Side-chain swaps in a minibinder designed against a Halobacterium ArsR-family regulator

Target, a DNA-binding transcriptional regulator of the ArsR family, or possibly one domain of it: MGDGDDALDRALDALGDRYRRRLLARLHDAAPSVGVRVTDVDSDDVPPNVHHVHLPKLEQHGYVETTYDSQLAYRGDDFGEVAAVMRVLESNASEFPGDWP

Starting binder, 79 residues: LKKLSEYVKNLLKEPSSDDVTPLPIGKDQFIVIKRQDIGNIKNIKDLIEYVEEVEEEYKDYPESYKDVVKLKKALKELL

Folding the sequences together gives this model.
Amino acid sequence: MGDGDDALDRALDALGDRYRRRLLARLHDAAPSVGVRVTDVDSDDVPPNVHHVHLPKLEQHGYVETTYDSQLAYRGDDFGEVAAVMRVLESNASEFPGDWP
Amino acid sequence: LKKLSEYVKNLLKEPSSDDVTPLPIGKDQFIVIKRQDIGNIKNIKDLIEYVEEVEEEYKDYPESYKDVVKLKKALKELL
Repeated sequence: MGDGDDALDRALDALGDRYRRRLLARLHDAAPSVGVRVTDVDSDDVPPNVHHVHLPKLEQHGYVETTYDSQLAYRGDDFGEVAAVMRVLESNASEFPGDWP
Repeated sequence: LKKLSEYVKNLLKEPSSDDVTPLPIGKDQFIVIKRQDIGNIKNIKDLIEYVEEVEEEYKDYPESYKDVVKLKKALKELL
């Protein structure tokens, strides 16, 4: 299993969407055992693909888990992998276009 | 305080079969209590002890820390 070699690919895949970046950033800014409501991540309309695409993708990478009713999300066991990349991006946000996250 | 009291009563009376039990803090955040931990929480005193351990973990997270301290104070008022 090429887990170490694939880690950056997984993290970048997770971070390639604004909703997913916002959810992961909310979880990163909260303490490790804090969860957030998946519909409160963005003050705008929640994307229609949250439950069918976004949450499953983050769950597949082990970055997020959700409650049975899919209303709350919290850190998965592998969250540290994507958190490491997020810290680099956040620390260098002034170096690239757009707003972090 | 009344909403918290009702939530805690229900949490303690009917533990969820889910992998986690959410405990609200602030407006849109929850302490996520794992199944193995919720089984050791039988009363409000146990819950306060759990929250005190979480409070220590949260010292480096100002937003969560503030809300956890408020939760702890509110729970102590239910004793």

The site centres on a target loop, Ala30 to Ser33, and the strand that follows it, Val34 to Arg37, with Leu72 and Tyr74 on a nearby strand. In the starting design, binder Asp28, Phe30 and Val32 form backbone hydrogen bonds with target Arg37, Gly35 and Ser33, respectively, while the binder's third helix and the residues after it cover the loop. All structures and outcomes here are computed, and none has been checked by experiment. Each variant is made from the running best and compared with it.

Variant 1. Lysine goes in place of binder Gln29, which lies on the second strand and packs against target Val34. The predicted verdict is beneficial, and this variant becomes the running best. Lys29 keeps the same contact, so the contacts do not explain the gain. A positive charge may suit this acidic target, though no new salt bridge appears.

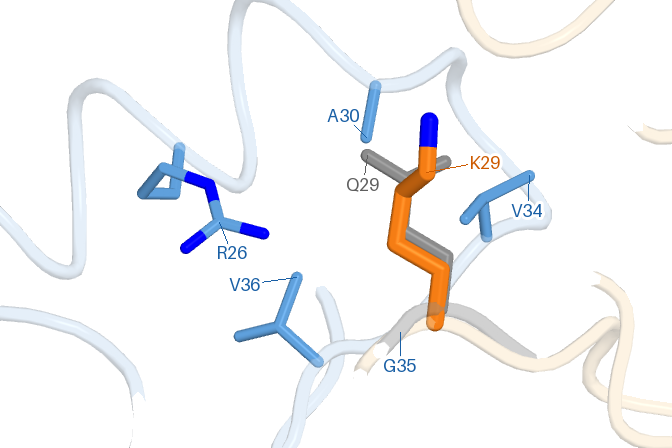
Lysine in place of Gln29 near target Arg26 and Val34, with the old side chain gray, the new one orange and target residues blue. In every panel, a dashed line is a polar contact in that particular model; a bond that most other predictions lack is treated as absent in the text.

Variant 2. Lysine goes in place of binder Phe30, a second-strand residue that bonds through its backbone to target Gly35 and rests its ring on Leu72. The swap is predicted to be strongly destabilizing for binding and is discarded. No reliable bound arrangement emerges. A long, charged side chain is probably hard to accommodate where the two strands pair.

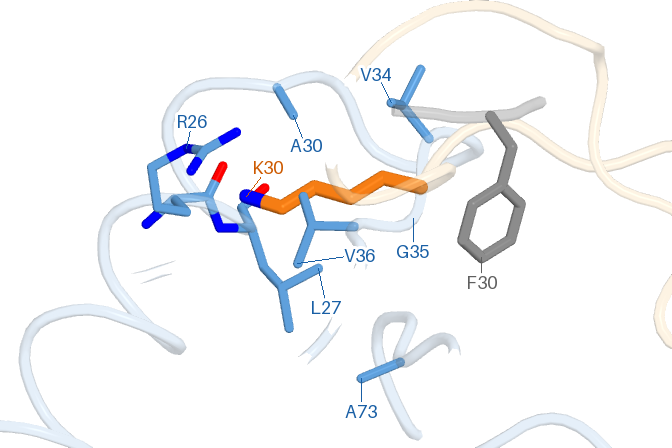
Lysine in place of Phe30, overlaid on the earlier design's pose, near target Val34, Gly35 and Val36.

Variant 3. Phenylalanine goes in place of binder Tyr61, a loop residue lying against target Ala30, Ala31 and Pro32. Per the model, binding moves neither up nor down, and tyrosine stays. Phe61 keeps all these contacts, suggesting that this small nonpolar patch uses the ring and has little need of the hydroxyl.

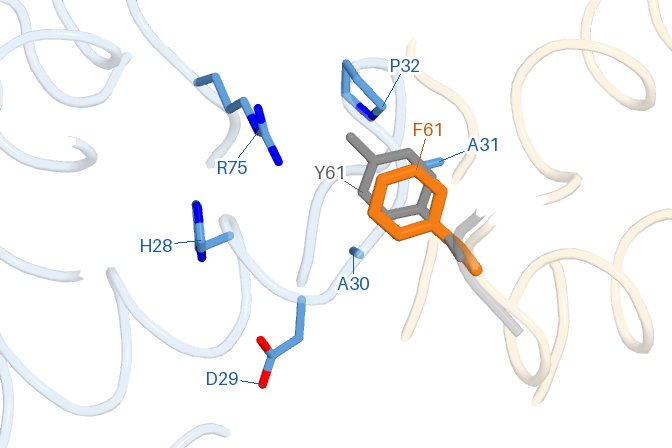
Phenylalanine in place of Tyr61 beside target Ala30, Ala31 and Pro32.

Variant 4. Leucine goes in place of binder Ile31, a second-strand residue that only grazes target Ser33. The swap is predicted to be inconsequential and is not kept. Leu31 packs more fully on Ser33, binder Tyr58 shifts its hydrogen bond to the Ser33 backbone, and binder Asp28 loses its salt bridge to target Arg26. The two similarly hydrophobic residues appear interchangeable here.

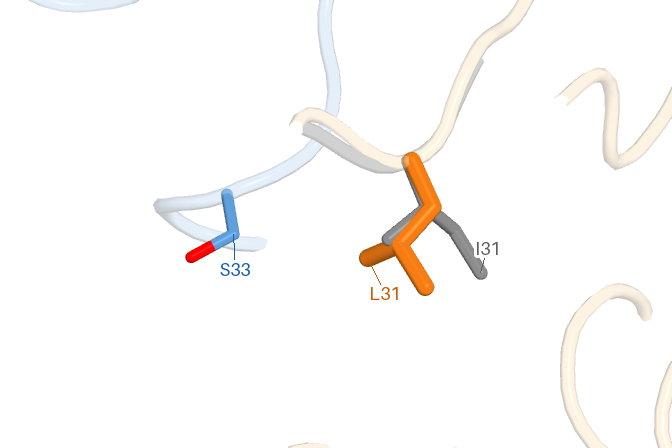
Leucine in place of Ile31 beside target Ser33.

Variant 5. Leucine goes in place of binder Phe30, the partner of target Gly35 and Leu72. The computed effect on binding is strongly destabilizing, so phenylalanine stays. The model cannot place this variant on the target with confidence. Hydrophobicity alone seems insufficient, and a branched side chain may fit poorly where a flat ring did.

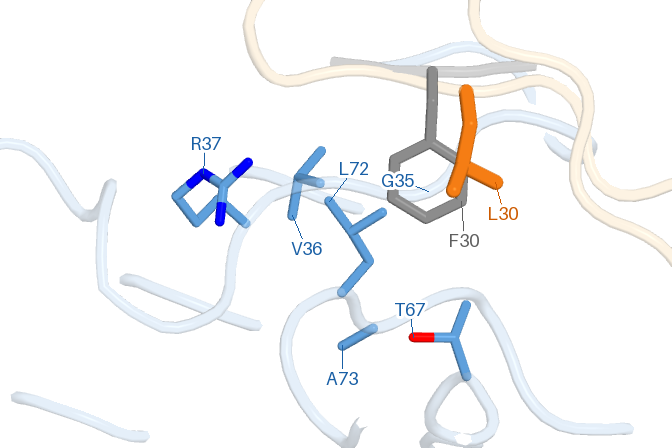
Leucine in place of Phe30 near target Gly35, Arg37 and Leu72.

Variant 6. Histidine goes in place of binder Phe30, exchanging the ring on target Leu72 for a smaller, polar one. Modelled binding moves downward, and the swap is dropped. His30 retains both the Gly35 hydrogen bond and the Leu72 contact, while the bridge from binder Asp28 to target Arg26 disappears. The flat shape may preserve the pose, with a polar ring making a poorer neighbour for leucine.

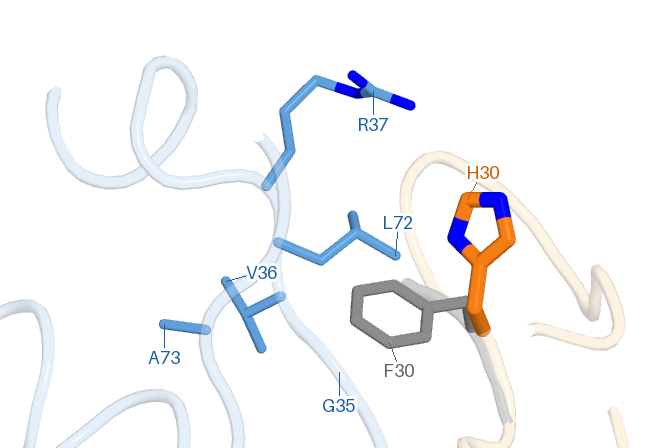
Histidine in place of Phe30 near target Gly35, Val36 and Leu72.

Variant 7. Tryptophan goes in place of binder Tyr58, which projects from the third helix, packs on target Ala31 and Val34 and hydrogen-bonds to Ser33. The predicted verdict is inconsequential, and the running best stands. Trp58 touches all three without the hydrogen bond. Binder Asp18 settles on target Tyr68, and Asp28 loses its bridge to target Arg26. Neither the tyrosine's bond nor extra bulk seems to add much.

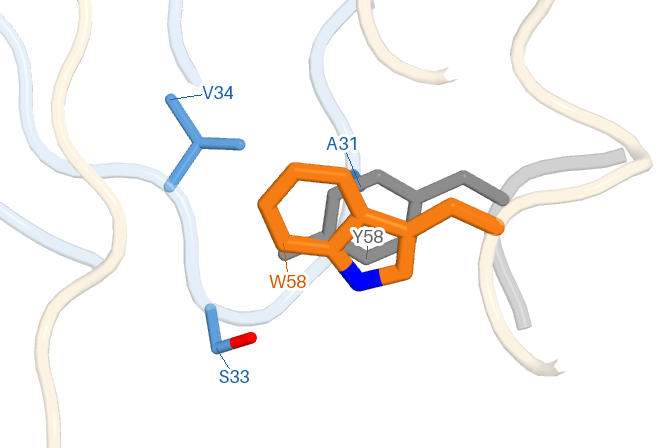
Tryptophan in place of Tyr58 beside target Ala31, Ser33 and Val34.

Variant 8. Methionine goes in place of binder Phe30, again at the contact with target Gly35 and Leu72. The prediction is strongly destabilizing for binding, and the swap is discarded. Met30 keeps both interactions, so the contacts leave the loss unexplained. A long, flexible chain may sit less well in this space than a rigid ring.

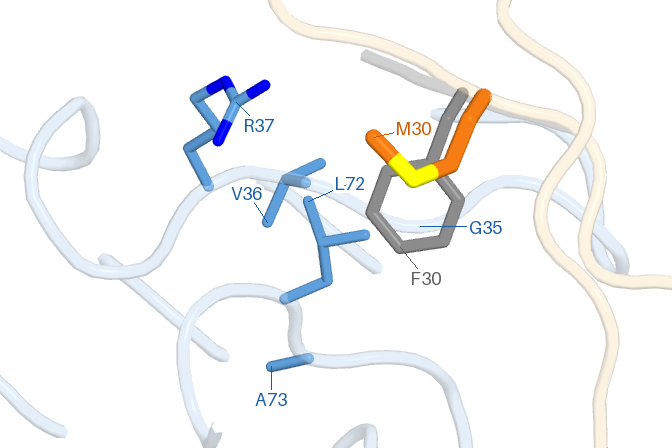
Methionine in place of Phe30 near target Gly35, Arg37 and Leu72.

Variant 9. Valine goes in place of binder Asp18, a loop residue that brushes target Tyr68. Per the model, binding holds level, and aspartate stays. Val18 makes no lasting contact with the target, so the position is probably too peripheral for a nonpolar group to help.

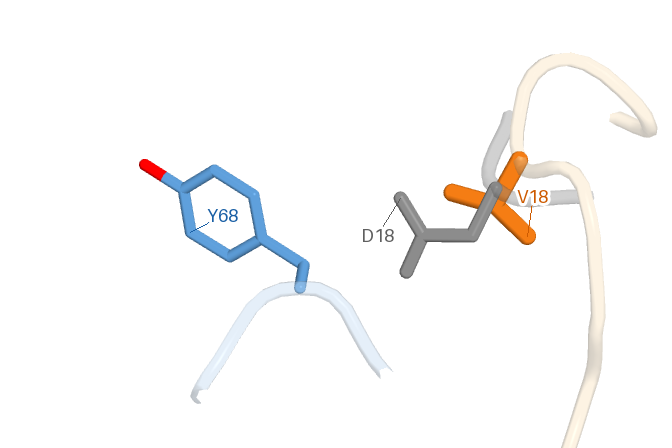
Valine in place of Asp18 near target Tyr68.

Variant 10. Glutamate goes in place of binder Lys29, reversing the charge of the side chain on target Val34. The predicted verdict is detrimental, and lysine stays. Glu29 keeps that packing and gains a salt bridge to target Arg26, while binder Asp18 packs on target Tyr68 and binder Glu57 bonds to target Ser33. These additions do not explain a loss. Extra negative charge facing an acidic target may outweigh them.

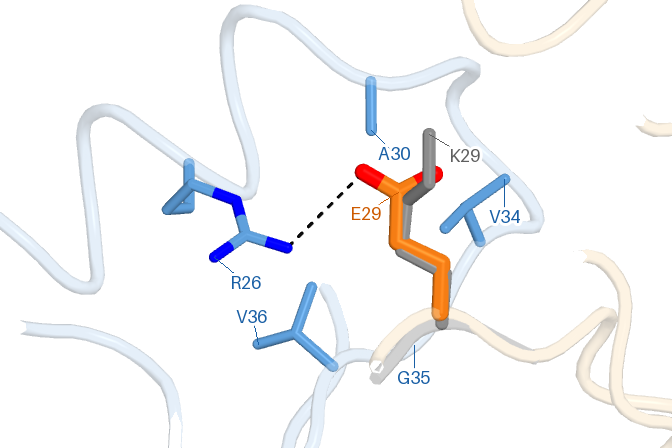
Glutamate in place of Lys29 near target Arg26 and Val34.

Variant 11. Serine goes in place of binder Asp18, at its glancing contact with target Tyr68. The swap is predicted to be neutral for binding and is not kept. Ser18 touches Tyr68 just as lightly. Together with the valine variant, this suggests that the position contributes little.

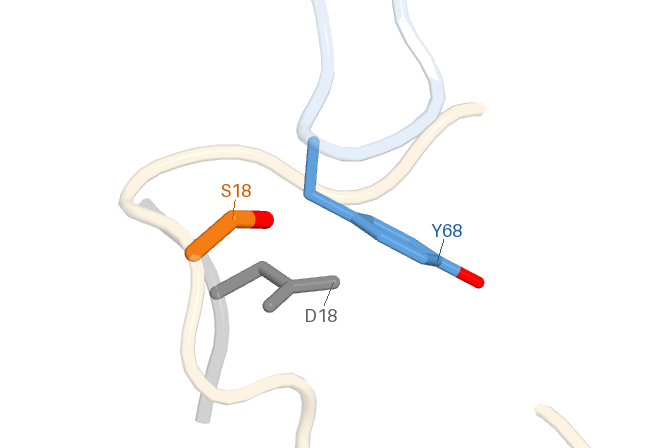
Serine in place of Asp18 near target Tyr68.

Variant 12. Threonine goes in place of binder Ile31, which has only marginal contact with target Ser33. Modelled binding moves sharply downward, so isoleucine stays. Thr31 grazes Ser33 and Val34, binder Lys29 loses its packing on Val34, and binder Asp28 switches its salt bridge from target Arg26 to Arg37. Since leucine is tolerated, a sizeable hydrophobic residue may be needed to support this strand within the binder.

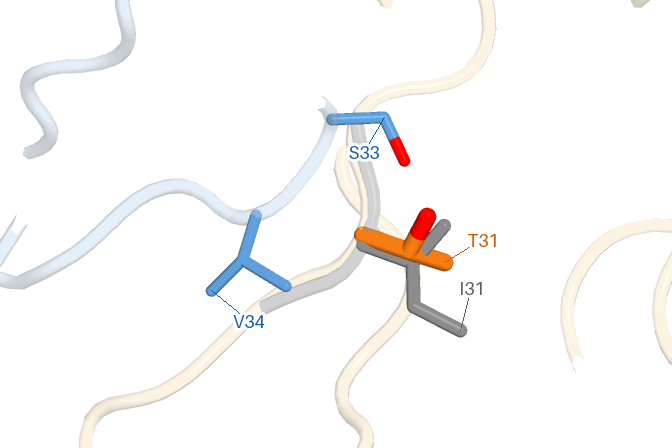
Threonine in place of Ile31 near target Ser33 and Val34.

Variant 13. Alanine goes in place of binder Phe30, removing the ring that lies on target Leu72. The predicted verdict is beneficial, and this variant becomes the running best. Ala30 keeps the backbone bond to Gly35 but gives up the Leu72 contact. Binder Asp18 packs on target Tyr68, and binder Asp28 stops packing on the like-charged target Asp40. One reading is that space here is tight: flat rings fit better than branched or flexible chains, and a methyl group lets the strands pair most easily.

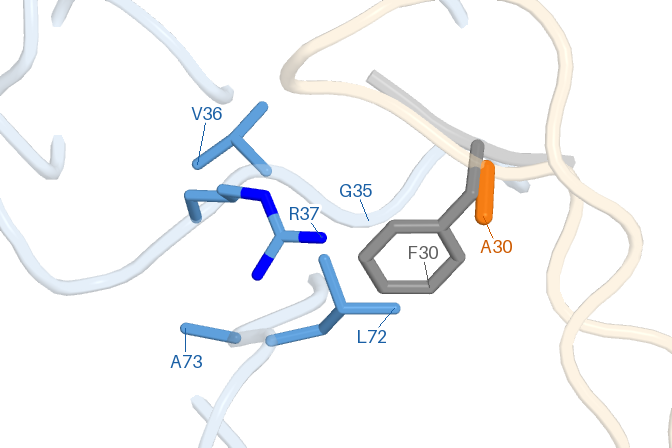
Alanine in place of Phe30 near target Gly35, Val36 and Leu72.

Variant 14. Aspartate goes in place of binder Val32, a second-strand residue that bonds to the backbone of target Ser33 and packs on Ser33 and Tyr74. The computed effect is strongly destabilizing for binding, and valine stays. The variant finds no convincing docked position. Aspartate favors strands much less than valine does, and burying its charge against Tyr74 is probably costly.

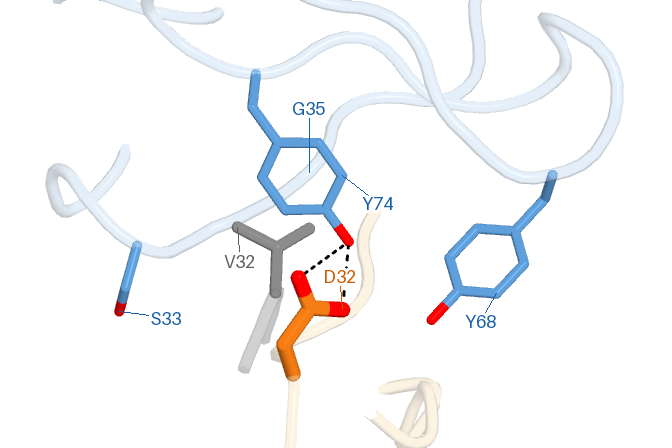
Aspartate in place of Val32 near target Ser33 and Tyr74.

Variant 15. Valine goes in place of binder Thr21, a first-strand residue with no persistent target contact. Per the model, binding moves neither up nor down, and threonine stays. Val21 likewise stays clear of the target, which probably explains why exchanging a hydroxyl for a methyl matters so little.

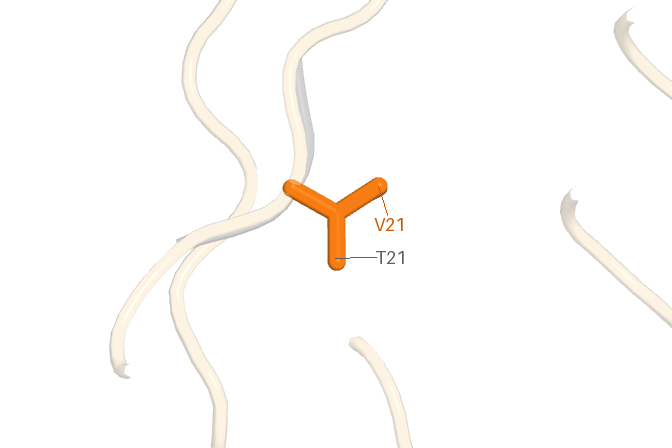
Valine in place of Thr21, with no target residue near enough to be drawn.

Variant 16. Serine goes in place of binder Tyr58, whose ring lies on target Ala31 and Val34 and whose hydrogen bond goes to Ser33. The predicted verdict is strongly beneficial, and this variant becomes the running best. Ser58 only skims Ala31, but its neighbours gain packing: binder Val54 on target Ser33, binder Glu57 on target Ala31, and binder Ala30 on target Leu72. A large ring, whether tyrosine or tryptophan, may have been holding the helix away from the target loop.

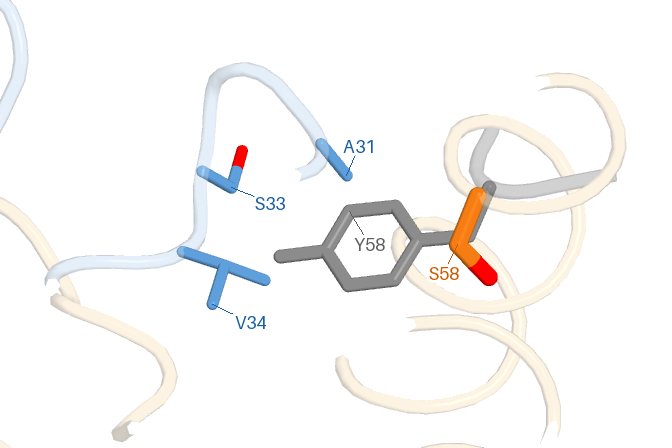
Serine in place of Tyr58 near target Ala31, Ser33 and Val34.

Variant 17. Asparagine goes in place of binder Lys29, which still rests on target Val34. The swap is predicted to be neutral for binding, and lysine stays. Asn29 keeps the contact, binder Ser64 packs on target Ala31, and binder Asp28 comes near the like charge of target Asp40. A positive charge at position 29 therefore seems dispensable, at least in this design.

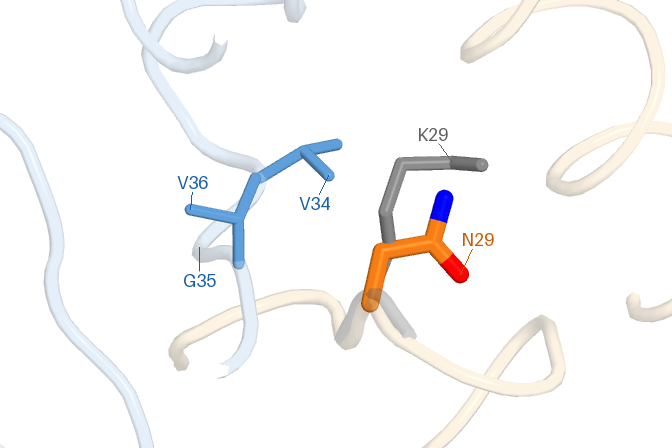
Asparagine in place of Lys29 near target Val34, Gly35 and Val36.

Variant 18. Isoleucine goes in place of binder Val20, which packs from the first strand onto target Tyr74. Modelled binding stays about where it was, and valine is retained. Ile20 makes the same contact, so either branched hydrophobic side chain appears adequate to cover the ring.

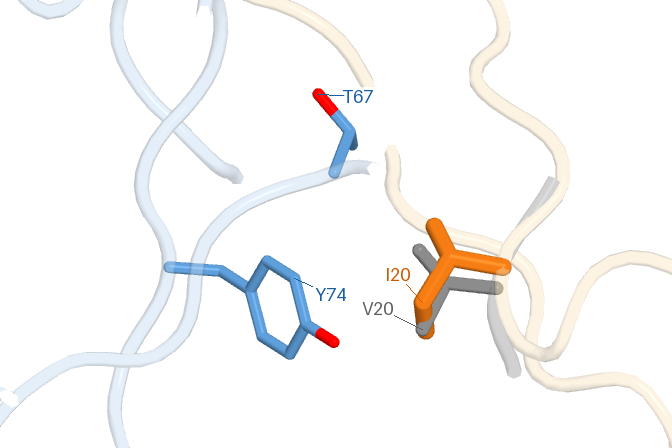
Isoleucine in place of Val20 near target Thr67 and Tyr74.

Variant 19. Glutamine goes in place of binder Ile31, now in light contact with target Ser33 and Val34. The predicted verdict is strongly detrimental, and the swap is discarded. Gln31 grazes the same residues, and binder Asp28 regains its salt bridge to target Arg26, so the contacts do not account for the loss. As with threonine, a polar residue may undermine the binder's own packing behind the strand.

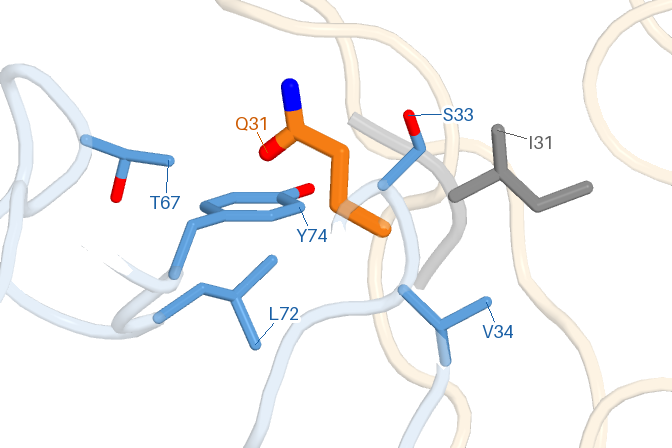
Glutamine in place of Ile31 near target Ser33, Val34, Leu72 and Tyr74.

The best design overall is variant 16, which carries lysine in place of Gln29, alanine in place of Phe30 and serine in place of Tyr58. It is predicted to bind far better than the starting design, and its interface is modelled with confidence.

Final binder: LKKLSEYVKNLLKEPSSDDVTPLPIGKDKAIVIKRQDIGNIKNIKDLIEYVEEVEEESKDYPESYKDVVKLKKALKELL

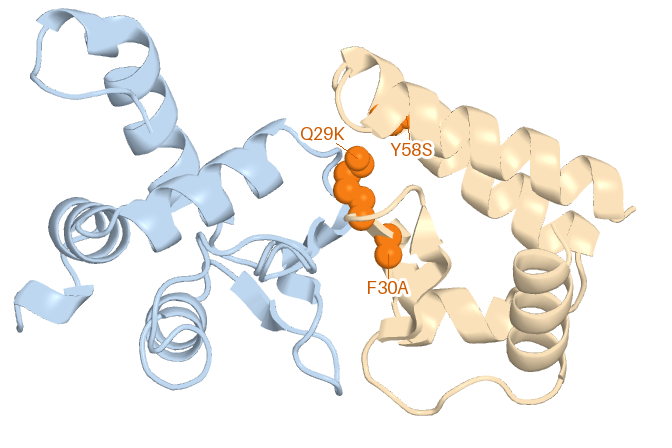
The whole final complex, with the target pale blue, the binder pale orange and the side chains that differ from the start as orange spheres.

The predictions favor a binder that pairs closely with the target's strand, through backbone bonds from binder Asp28, Ala30 and Val32 to target Arg37, Gly35 and Ser33. Position 30 does best with alanine, tolerates phenylalanine, and suffers with histidine and far more with lysine, leucine or methionine. Position 31 needs a hydrophobic residue such as isoleucine or leucine, although it hardly meets the target. Target Tyr74 is well served by valine at binder position 32, where aspartate should be avoided, and by valine or isoleucine at 20. Position 29, on target Val34, takes lysine or asparagine and disfavors glutamate.

Over the target loop, the predictions favor a small residue such as serine at binder position 58, with Val54 and Glu57 in contact with target Ser33 and an aromatic ring at 61 covering target Ala30 to Pro32. Binder positions 18 and 21 matter little, and a salt bridge to target Arg26 is no guide to the outcome. Above all, the predictions favor a close fit to this strand and loop, avoiding bulk at binder positions 30 and 58 and polar residues at 31.